# Designing a minibinder against a Gammaproteobacteria protein

The target is the fungal N-terminal domain-containing protein from Gammaproteobacteria.

Target sequence: MSKIINLGCSVSDVHRRYAEIHGALFGLTSYRMILYALKGKTSSLYSDYELRLNTLQDELTGLVEQINRVDEDDLPLRNAAKLQQTLIDYTQTLNRAISQLRSICGHLNNNEEDYRSTNESGQPTFNQDKVDYDYTIRELERIGTKLNKLFSTY

Starting binder: MSFEEKMEILRKKVIEYFKKKGITKEMLKKLRKLFMIISLRSKNIEQFKELLKLVKKAFEVVYFK

Backbone model:
């Protein structure tokens, strides 16, 4: 099978693993879950998410390098540059989404509830990360739709 | 008024409610963390209000009953 298809599958697997953490953070909340969060220690949970997200970012960095090295002979002639570039754009946008989600987990882990856009060290606040993340996941969906179409015509 | 601005108004009201009952800095930290958690899980102000009611109820049961 084509190297670019295999790399696309690898990026998709990273997306799936990221989406599990997103779902855990943005999923439904019940009274019982709120009681557990209030009574329990939650710092290890968000630290675990941060570590897992960091691992995914490392994988995506390596994947971008591999996608850039794909030989033109392994790409469809008509759309070769567009397919390769779109997969790179998707992978980099996914990495940015993961970075922003990791920062949100950091704010949750440290109880950093500053609602300004940046703190005194110049880092994004919890609210700014939420705003940036919402934008990034919309861009990820747009690029993903484009990418799916390109692969379907391959 | 933005969704974030509406949430901030409601958060402040809940904080003031518990301050009148006597709240420590540690209790306030836990309350603010719950606000962060439910804000992520709310698509609109109606969902935030429903989750905020649960937070207020849980917080009252744990610290004031």
């Amino acid at each position: 099978m084509s190297k670019i298809i295999n790399l696309g599958c690898s990026v998709s697997d990273v997306h799936r693993r990221y989406a599990e953490i997103h779902g855990a953070l943005f999923g439904l909340t019940s009274y019982r879950m709120i009681l557990y969060a209030l009574k329990g220690k939650t710092s290890s949970l968000y630290s675990d998410y941060e570590l897992r997200l960091n691992t995914l970012q490392d994988e995506l960095t390596g994947l971008v390098e591999q996608i850039n090295r794909v030989d033109e002979d392994d790409l469809p002639l008509r759309n070769a540059a567009k397919l390769q570039q779109t997969l790179i754009d998707y992978t980099q946008t996914l990495n940015r989404a993961i970075s922003q989600l990791r920062s949100i987990c950091g704010h949750l882990n440290n109880n950093e509830e500053d609602y300004r856009s940046t703190n005194e060290s110049g880092q994004p606040t919890f609210n700014q990360d939420k705003v940036d993340y919402d934008y990034t996941i919309r861009e990820l969906e747009r690029i993903g739709t484009k990418l799916n179409k390109l692969f379907s015509t391959y | 008024m933005s969704f974030e601005e509406k949430m901030e108004i409601l958060r402040k009201k809940v904080i003031e409610y518990f301050k009148k009952k006597g709240i420590t800095k540690e209790m306030l930290k836990k309350l603010r963390k719950l606000f962060m958690i439910i804000s992520l899980r709310s698509k609109n102000i109606e969902q935030f209000k429903e989750l905020l009611k649960l937070v207020k109820k849980a917080f009252e049961v744990v610290y004031f009953k």

Every structure and outcome here is computed, and none has been tested at the bench.

## Around target Tyr115 and Phe126

Trial 1 makes the replacements R11K and M36L in the binder. Arg11, on helix 1, rests against target Tyr115, while Met36, on helix 2, reaches target His107, Leu108, Glu112, Glu113 and Phe126. Predicted affinity falls. Lys11 has no lasting contact, and Leu36 trades target His107, Leu108 and Glu113 for Asn111 and Tyr115. Branched leucine may fit this patch less well than flexible methionine.

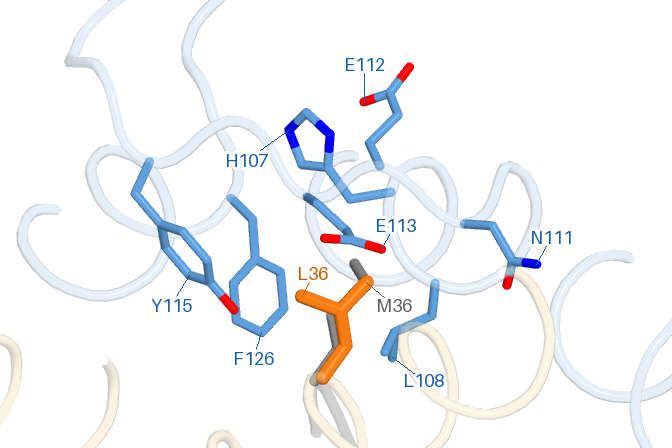
M36L, with the old side chain in gray, the new one in orange and target residues including His107, Leu108 and Phe126 in blue. In every panel, a dashed line is a polar contact in that particular model; the text follows the consensus of the predictions, so the two can differ.

Trial 2 returns to the start with R32H and M36R. Binder Arg32 forms a salt bridge with target Glu113, which Met36 also touches. The variant is predicted to bind more weakly. His32 hydrogen-bonds to target Tyr115, and Arg36 to the target backbone at His107, Asn110 and Glu112. These bonds apparently do not repay the lost salt bridge and the lost nonpolar contact with target Leu108.

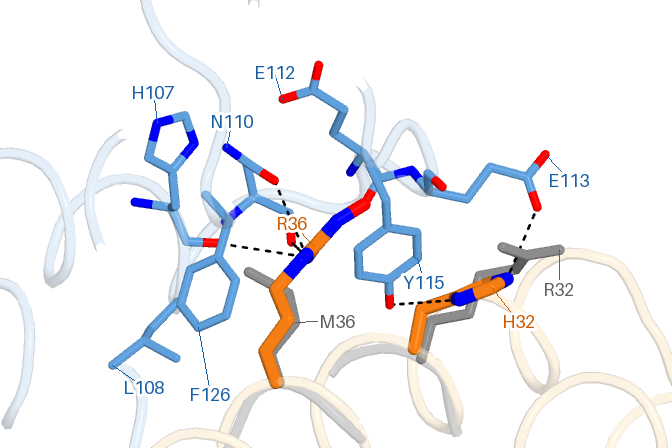
R32H and M36R beside target His107, Glu112, Glu113 and Tyr115.

## The target's Ala24 to Tyr31 stretch

Trial 3 combines E4F and R41P. Binder Glu4 touches target Asn127 and pairs with Lys130. Binder Arg41, on helix 2, lies along target Leu25 to Gly27 and hydrogen-bonds to Thr29 and the backbone of Ala24 and Leu25. Predicted binding is much weaker. The binder cannot be placed reliably, though losing polar bonds at two sites is a plausible cause.

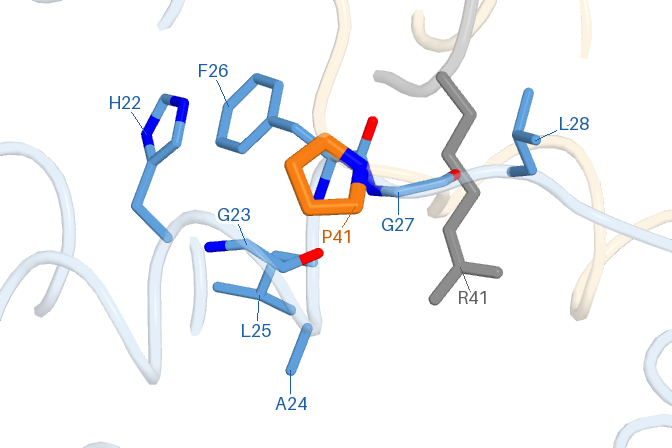
R41P, overlaid on the earlier design's pose, near target Ala24, Leu25, Phe26 and Gly27.

Trial 4 pairs R11K with K57E. Binder Arg11 leans on target Tyr115, and Lys57, on binder helix 3, on target Tyr31. Predicted affinity falls sharply. No dependable arrangement emerges, so contacts cannot explain the drop. The charge reversal at 57 is the more drastic change, but it is not tested alone.

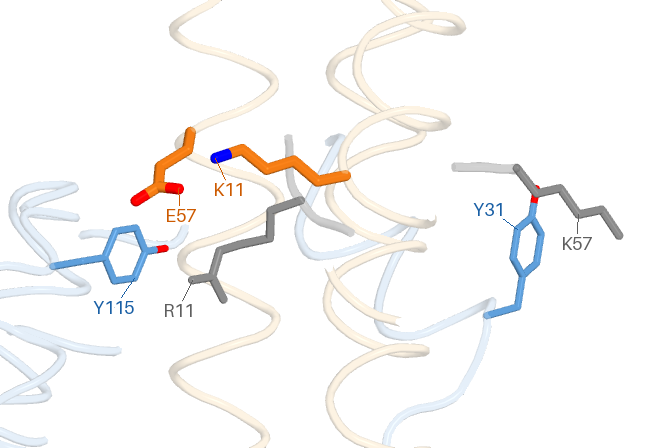
K57E and R11K, overlaid on the earlier design's pose, with target Tyr31 and Tyr115.

Trial 5 tries E4N and R41T, changing the binder's salt bridge partner for target Lys130 and the arginine bonded to target Ala24, Leu25 and Thr29. Predicted binding is weaker. Asn4 makes no steady contact, and Thr41 only touches target Phe26. Giving up those polar bonds without forming others probably accounts for the loss.

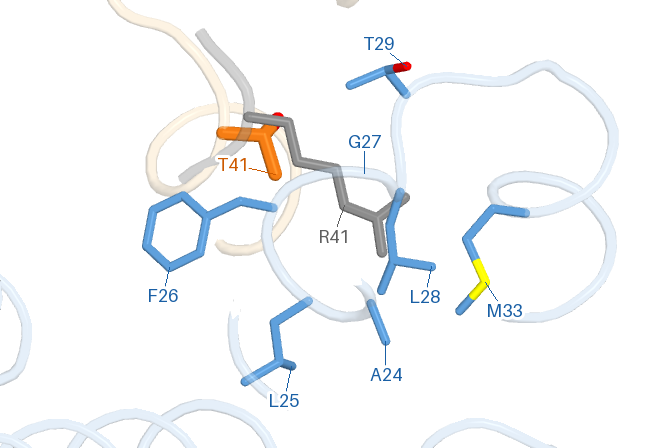
R41T beside target Leu25, Phe26, Gly27 and Thr29.

Trial 6 combines R11K and R41S, replacing the binder arginines that meet target Tyr115 and the stretch from Ala24 to Thr29. Predicted affinity rises, and this becomes the running best. Lys11 has no stable partner, while Ser41 hydrogen-bonds to target Thr29 and the backbone of Gly27. A small hydroxyl side chain seems to suit this loop, where threonine's extra methyl may interfere, although neither replacement is isolated.

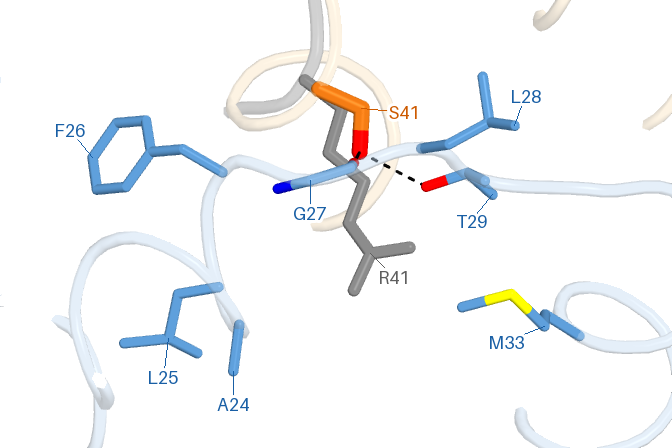
R41S with target Phe26, Gly27, Leu28 and Thr29.

Trial 7 adds K11H and A58W to that design. Binder Lys11 has no regular contact, and Ala58, on helix 3, sits against target Tyr31 and Leu35. The result is predicted to bind far more weakly. His11 reaches target Tyr115 and Trp58 meets target Ile34, Leu35 and Leu38, but binder Ser41 loses its hydrogen bonds and binder Leu51 leaves target Thr29. The bulky indole likely shifts the binder away from the loop.

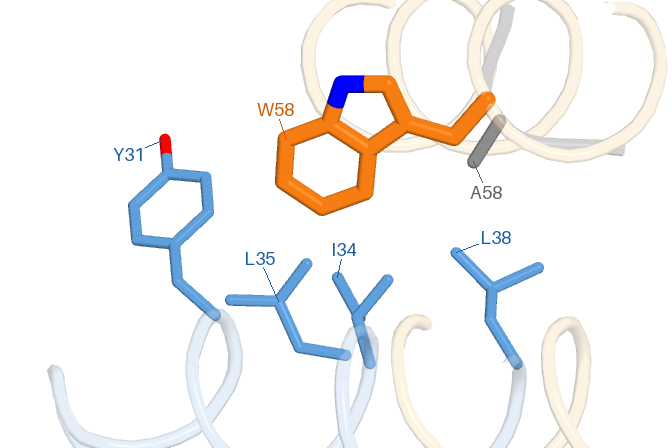
A58W among target Tyr31, Ile34, Leu35 and Leu38.

## Along binder helices 2 and 3

Trial 8 places L34P and S39E in helix 2. Binder Leu34 lies against target Ile34 and Leu38, while Ser39 grazes target Phe126 and Lys130. Predicted affinity falls steeply, leaving no trustworthy model of the complex. Proline can strain a helix and glutamate needs more room than serine, but this pair cannot show whether either effect is responsible.

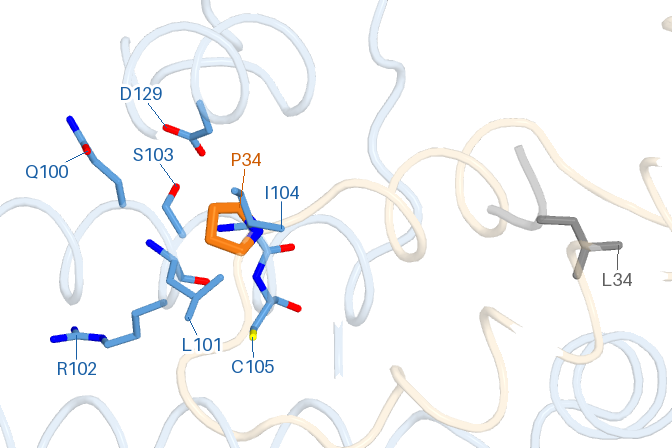
L34P, overlaid on the earlier design's pose, with target Gln100 to Cys105 and Asp129.

Trial 9 makes M7F and K33R. Binder Met7 brushes target Lys130. Binder Lys33 touches target Tyr46 and Asn111 and hydrogen-bonds to Thr42 and the Leu108 backbone. Predicted binding is weaker than for the running best. Phe7 finds no steady partner, and Arg33 adds a bond to the backbone of target Asn109. However, binder Ser41 again loses its loop bonds, which may outweigh that gain.

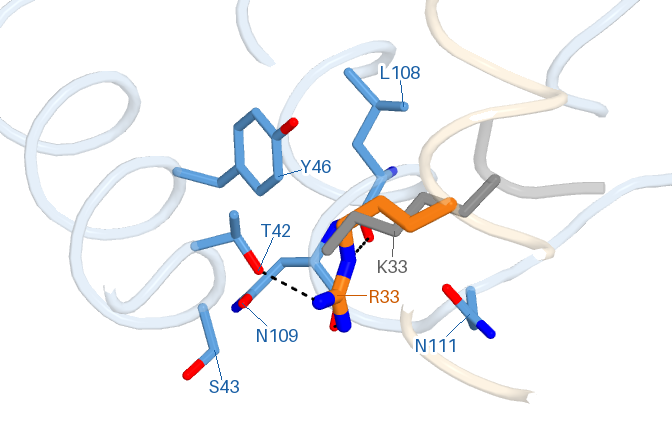
K33R near target Thr42, Tyr46, Leu108 and Asn109.

Trial 10 brings together E4F and M36L. In the running best, Glu4 only skims target Lys130, and Met36 rests on target Leu108 and Phe126. Predicted affinity falls a long way. The binder's placement is too uncertain to reveal why, though both replacements have already appeared in variants with weaker predicted binding.

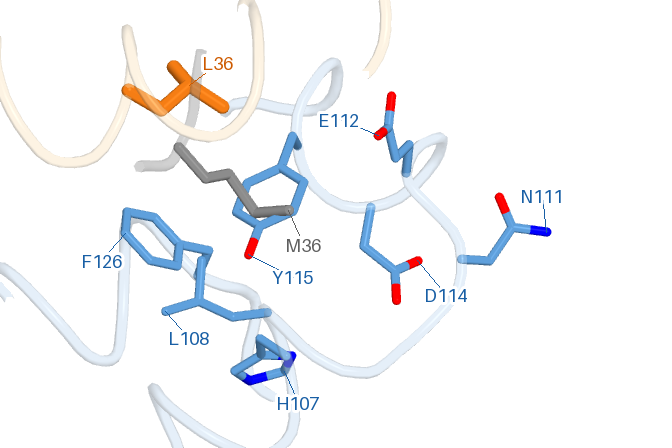
M36L with target His107, Leu108, Tyr115 and Phe126.

Trial 11 tests K6Q and F59M. Binder Lys6, on helix 1, has no sustained contact, and Phe59, on helix 3, touches target Leu38. This variant is predicted to bind more tightly, so both replacements carry forward. Gln6 stays free of the target and Met59 still touches Leu38. Methionine may settle there more easily than a rigid ring, but the unchanged contacts do not explain the gain.

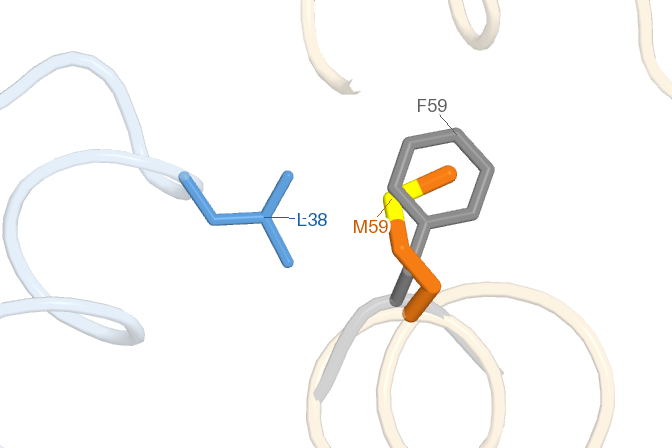
F59M next to target Leu38.

Trial 12 applies L34P and K57M to the new running best. Binder Leu34 contacts target Ile34 and Leu38, and Lys57 lies on target Tyr31. Predicted binding is far weaker, with no reliable geometry to inspect. Both variants that replace Lys57 have now fared badly, which hints that this lysine is useful, although each carries another change.

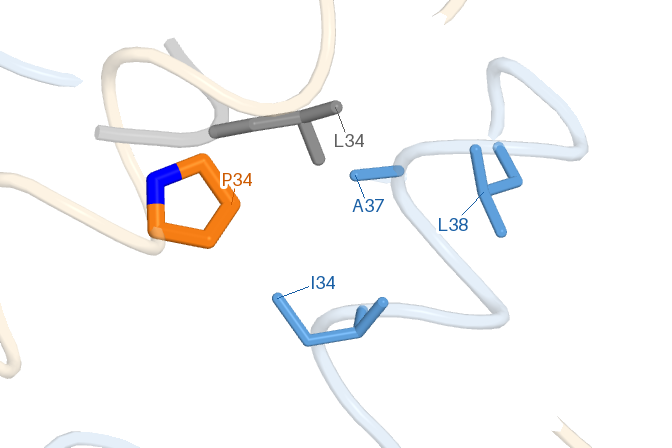
L34P beside target Ile34, Ala37 and Leu38.

Trial 13 introduces L40F and V55K. Binder Leu40 nestles among target Leu25, Phe26, Ile104, Phe126 and Lys130, and Val55 meets target Ile34. There is a large fall in predicted affinity, and the complex is poorly defined. Phenylalanine could overfill the mostly hydrophobic pocket, lysine could bury a charge against the target's isoleucine, or both.

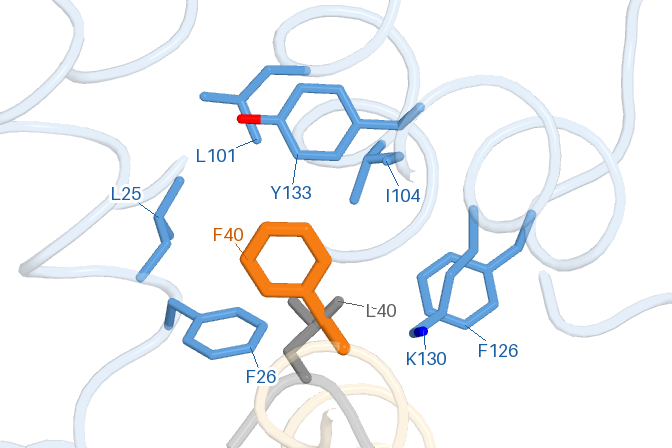
L40F among target Leu25, Phe26, Ile104, Phe126 and Lys130.

Trial 14 makes E5K and I37E. Binder Glu5 has no consistent partner, while Ile37 lightly contacts target Thr29, Ala37, Tyr46 and Leu108. The design is predicted to bind much more weakly, and its position on the target is unclear. A reasonable guess is that a carboxylate at 37 is costly in these largely nonpolar surroundings.

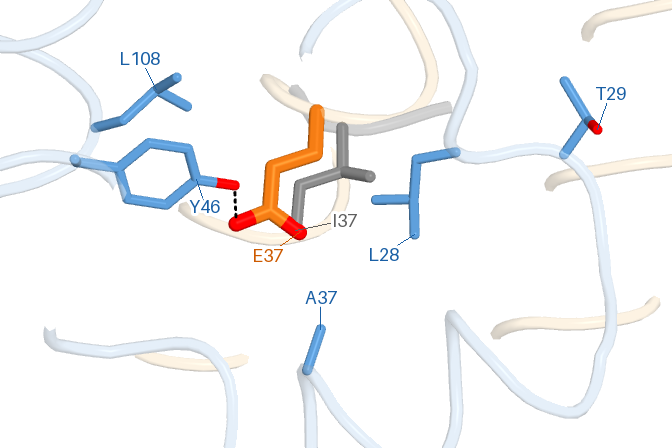
I37E with target Thr29, Ala37, Tyr46 and Leu108.

## Around target Lys130 and along Gly27 to Leu38

Trial 15 combines E4S and S41Q. Binder Glu4 has no persistent contact at this stage, and Ser41 bonds to target Gly27 and Thr29. Predicted affinity falls markedly. Ser4 stays unengaged, Gln41 touches target Phe26 and Leu28 and bonds to the Leu28 backbone instead, and binder Tyr63 leaves target Leu38. The longer side chain may seat the binder differently on the loop.

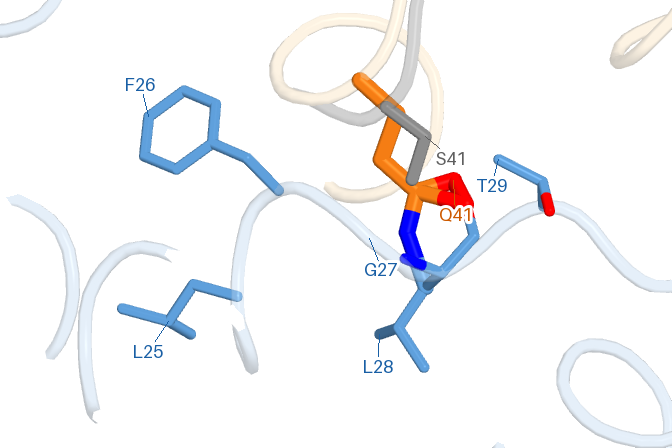
S41Q beside target Phe26, Gly27, Leu28 and Thr29.

Trial 16 puts M7R and E8K into helix 1. Binder Met7 makes glancing contact with target Lys130, and Glu8 hydrogen-bonds to target Asn127. Predicted binding weakens. Arg7 now sits close to the like-charged Lys130, while Lys8 gives up the hydrogen bond and merely grazes target Tyr115. Binder Ser41 also loses its bond to target Gly27. Repulsion and lost bonds probably both contribute.

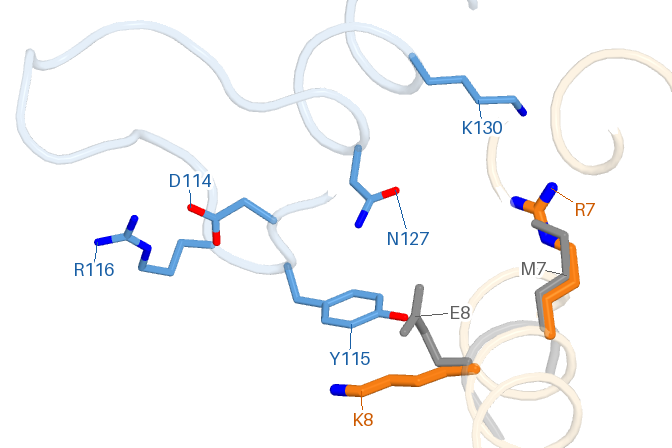
M7R and E8K near target Tyr115, Asn127 and Lys130.

Trial 17 pairs L34P with V61E. Binder Leu34 sits on target Ile34 and Leu38, and Val61, on helix 3, just reaches target Tyr31. Predicted binding is stronger, and both replacements are kept. Pro34 fits against target Ala37 and Leu38, and Glu61 hydrogen-bonds to target Tyr31, although binder Lys30 and Lys33 slip off target Leu38 and Tyr46, respectively. The new bond may drive the gain. Proline is evidently tolerated here, so its earlier failures may reflect its partners, S39E and K57M.

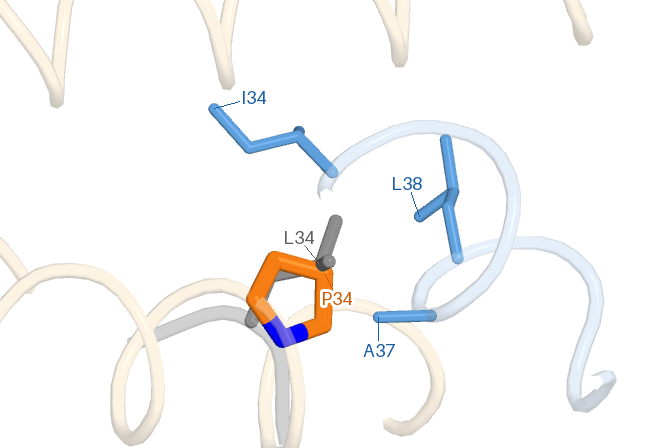
L34P with target Ile34, Ala37 and Leu38.

## The interface as a whole

The best design overall carries K6Q, R11K, L34P, R41S, F59M and V61E, and is predicted to bind far more tightly than the start.

Final binder: MSFEEQMEILKKKVIEYFKKKGITKEMLKKLRKPFMIISLSSKNIEQFKELLKLVKKAMEEVYFK

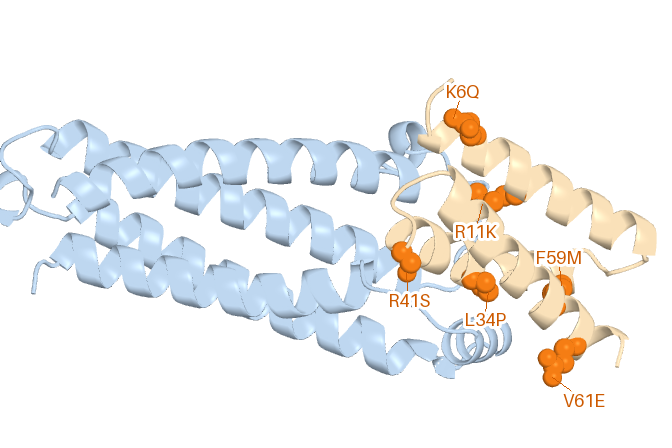
The final complex, with the target in pale blue, the binder in pale orange and side chains that differ from the start as orange spheres.

The predictions favor a nonpolar face across binder helices 2 and 3. Met36 and Leu40 cover target Phe26, Ile104, Leu108 and Phe126, while Ile37 meets target Thr29, Met33 and Tyr46. Binder Pro34, Ile38, Leu54, Val55, Ala58, Met59 and Val62 line the target surface from Tyr31 to Leu38.

Around that face, they favor well-placed polar groups: a small hydroxyl at binder position 41 for the target's Gly27 loop, Lys33 for the backbone of target Leu108, Lys57 and Glu61 beside target Tyr31, and Glu4 and Glu8 facing target Lys130 and Asn127.

Because the replacements come in pairs, advice on any single position is tentative. Still, the predictions argue against extra bulk at binder positions 40 and 58, charges at 37, 39 and 55, replacing Met36 or Lys57, and positive charge near target Lys130. New contacts seem a poor trade whenever they cost binder Ser41 its hold on the loop.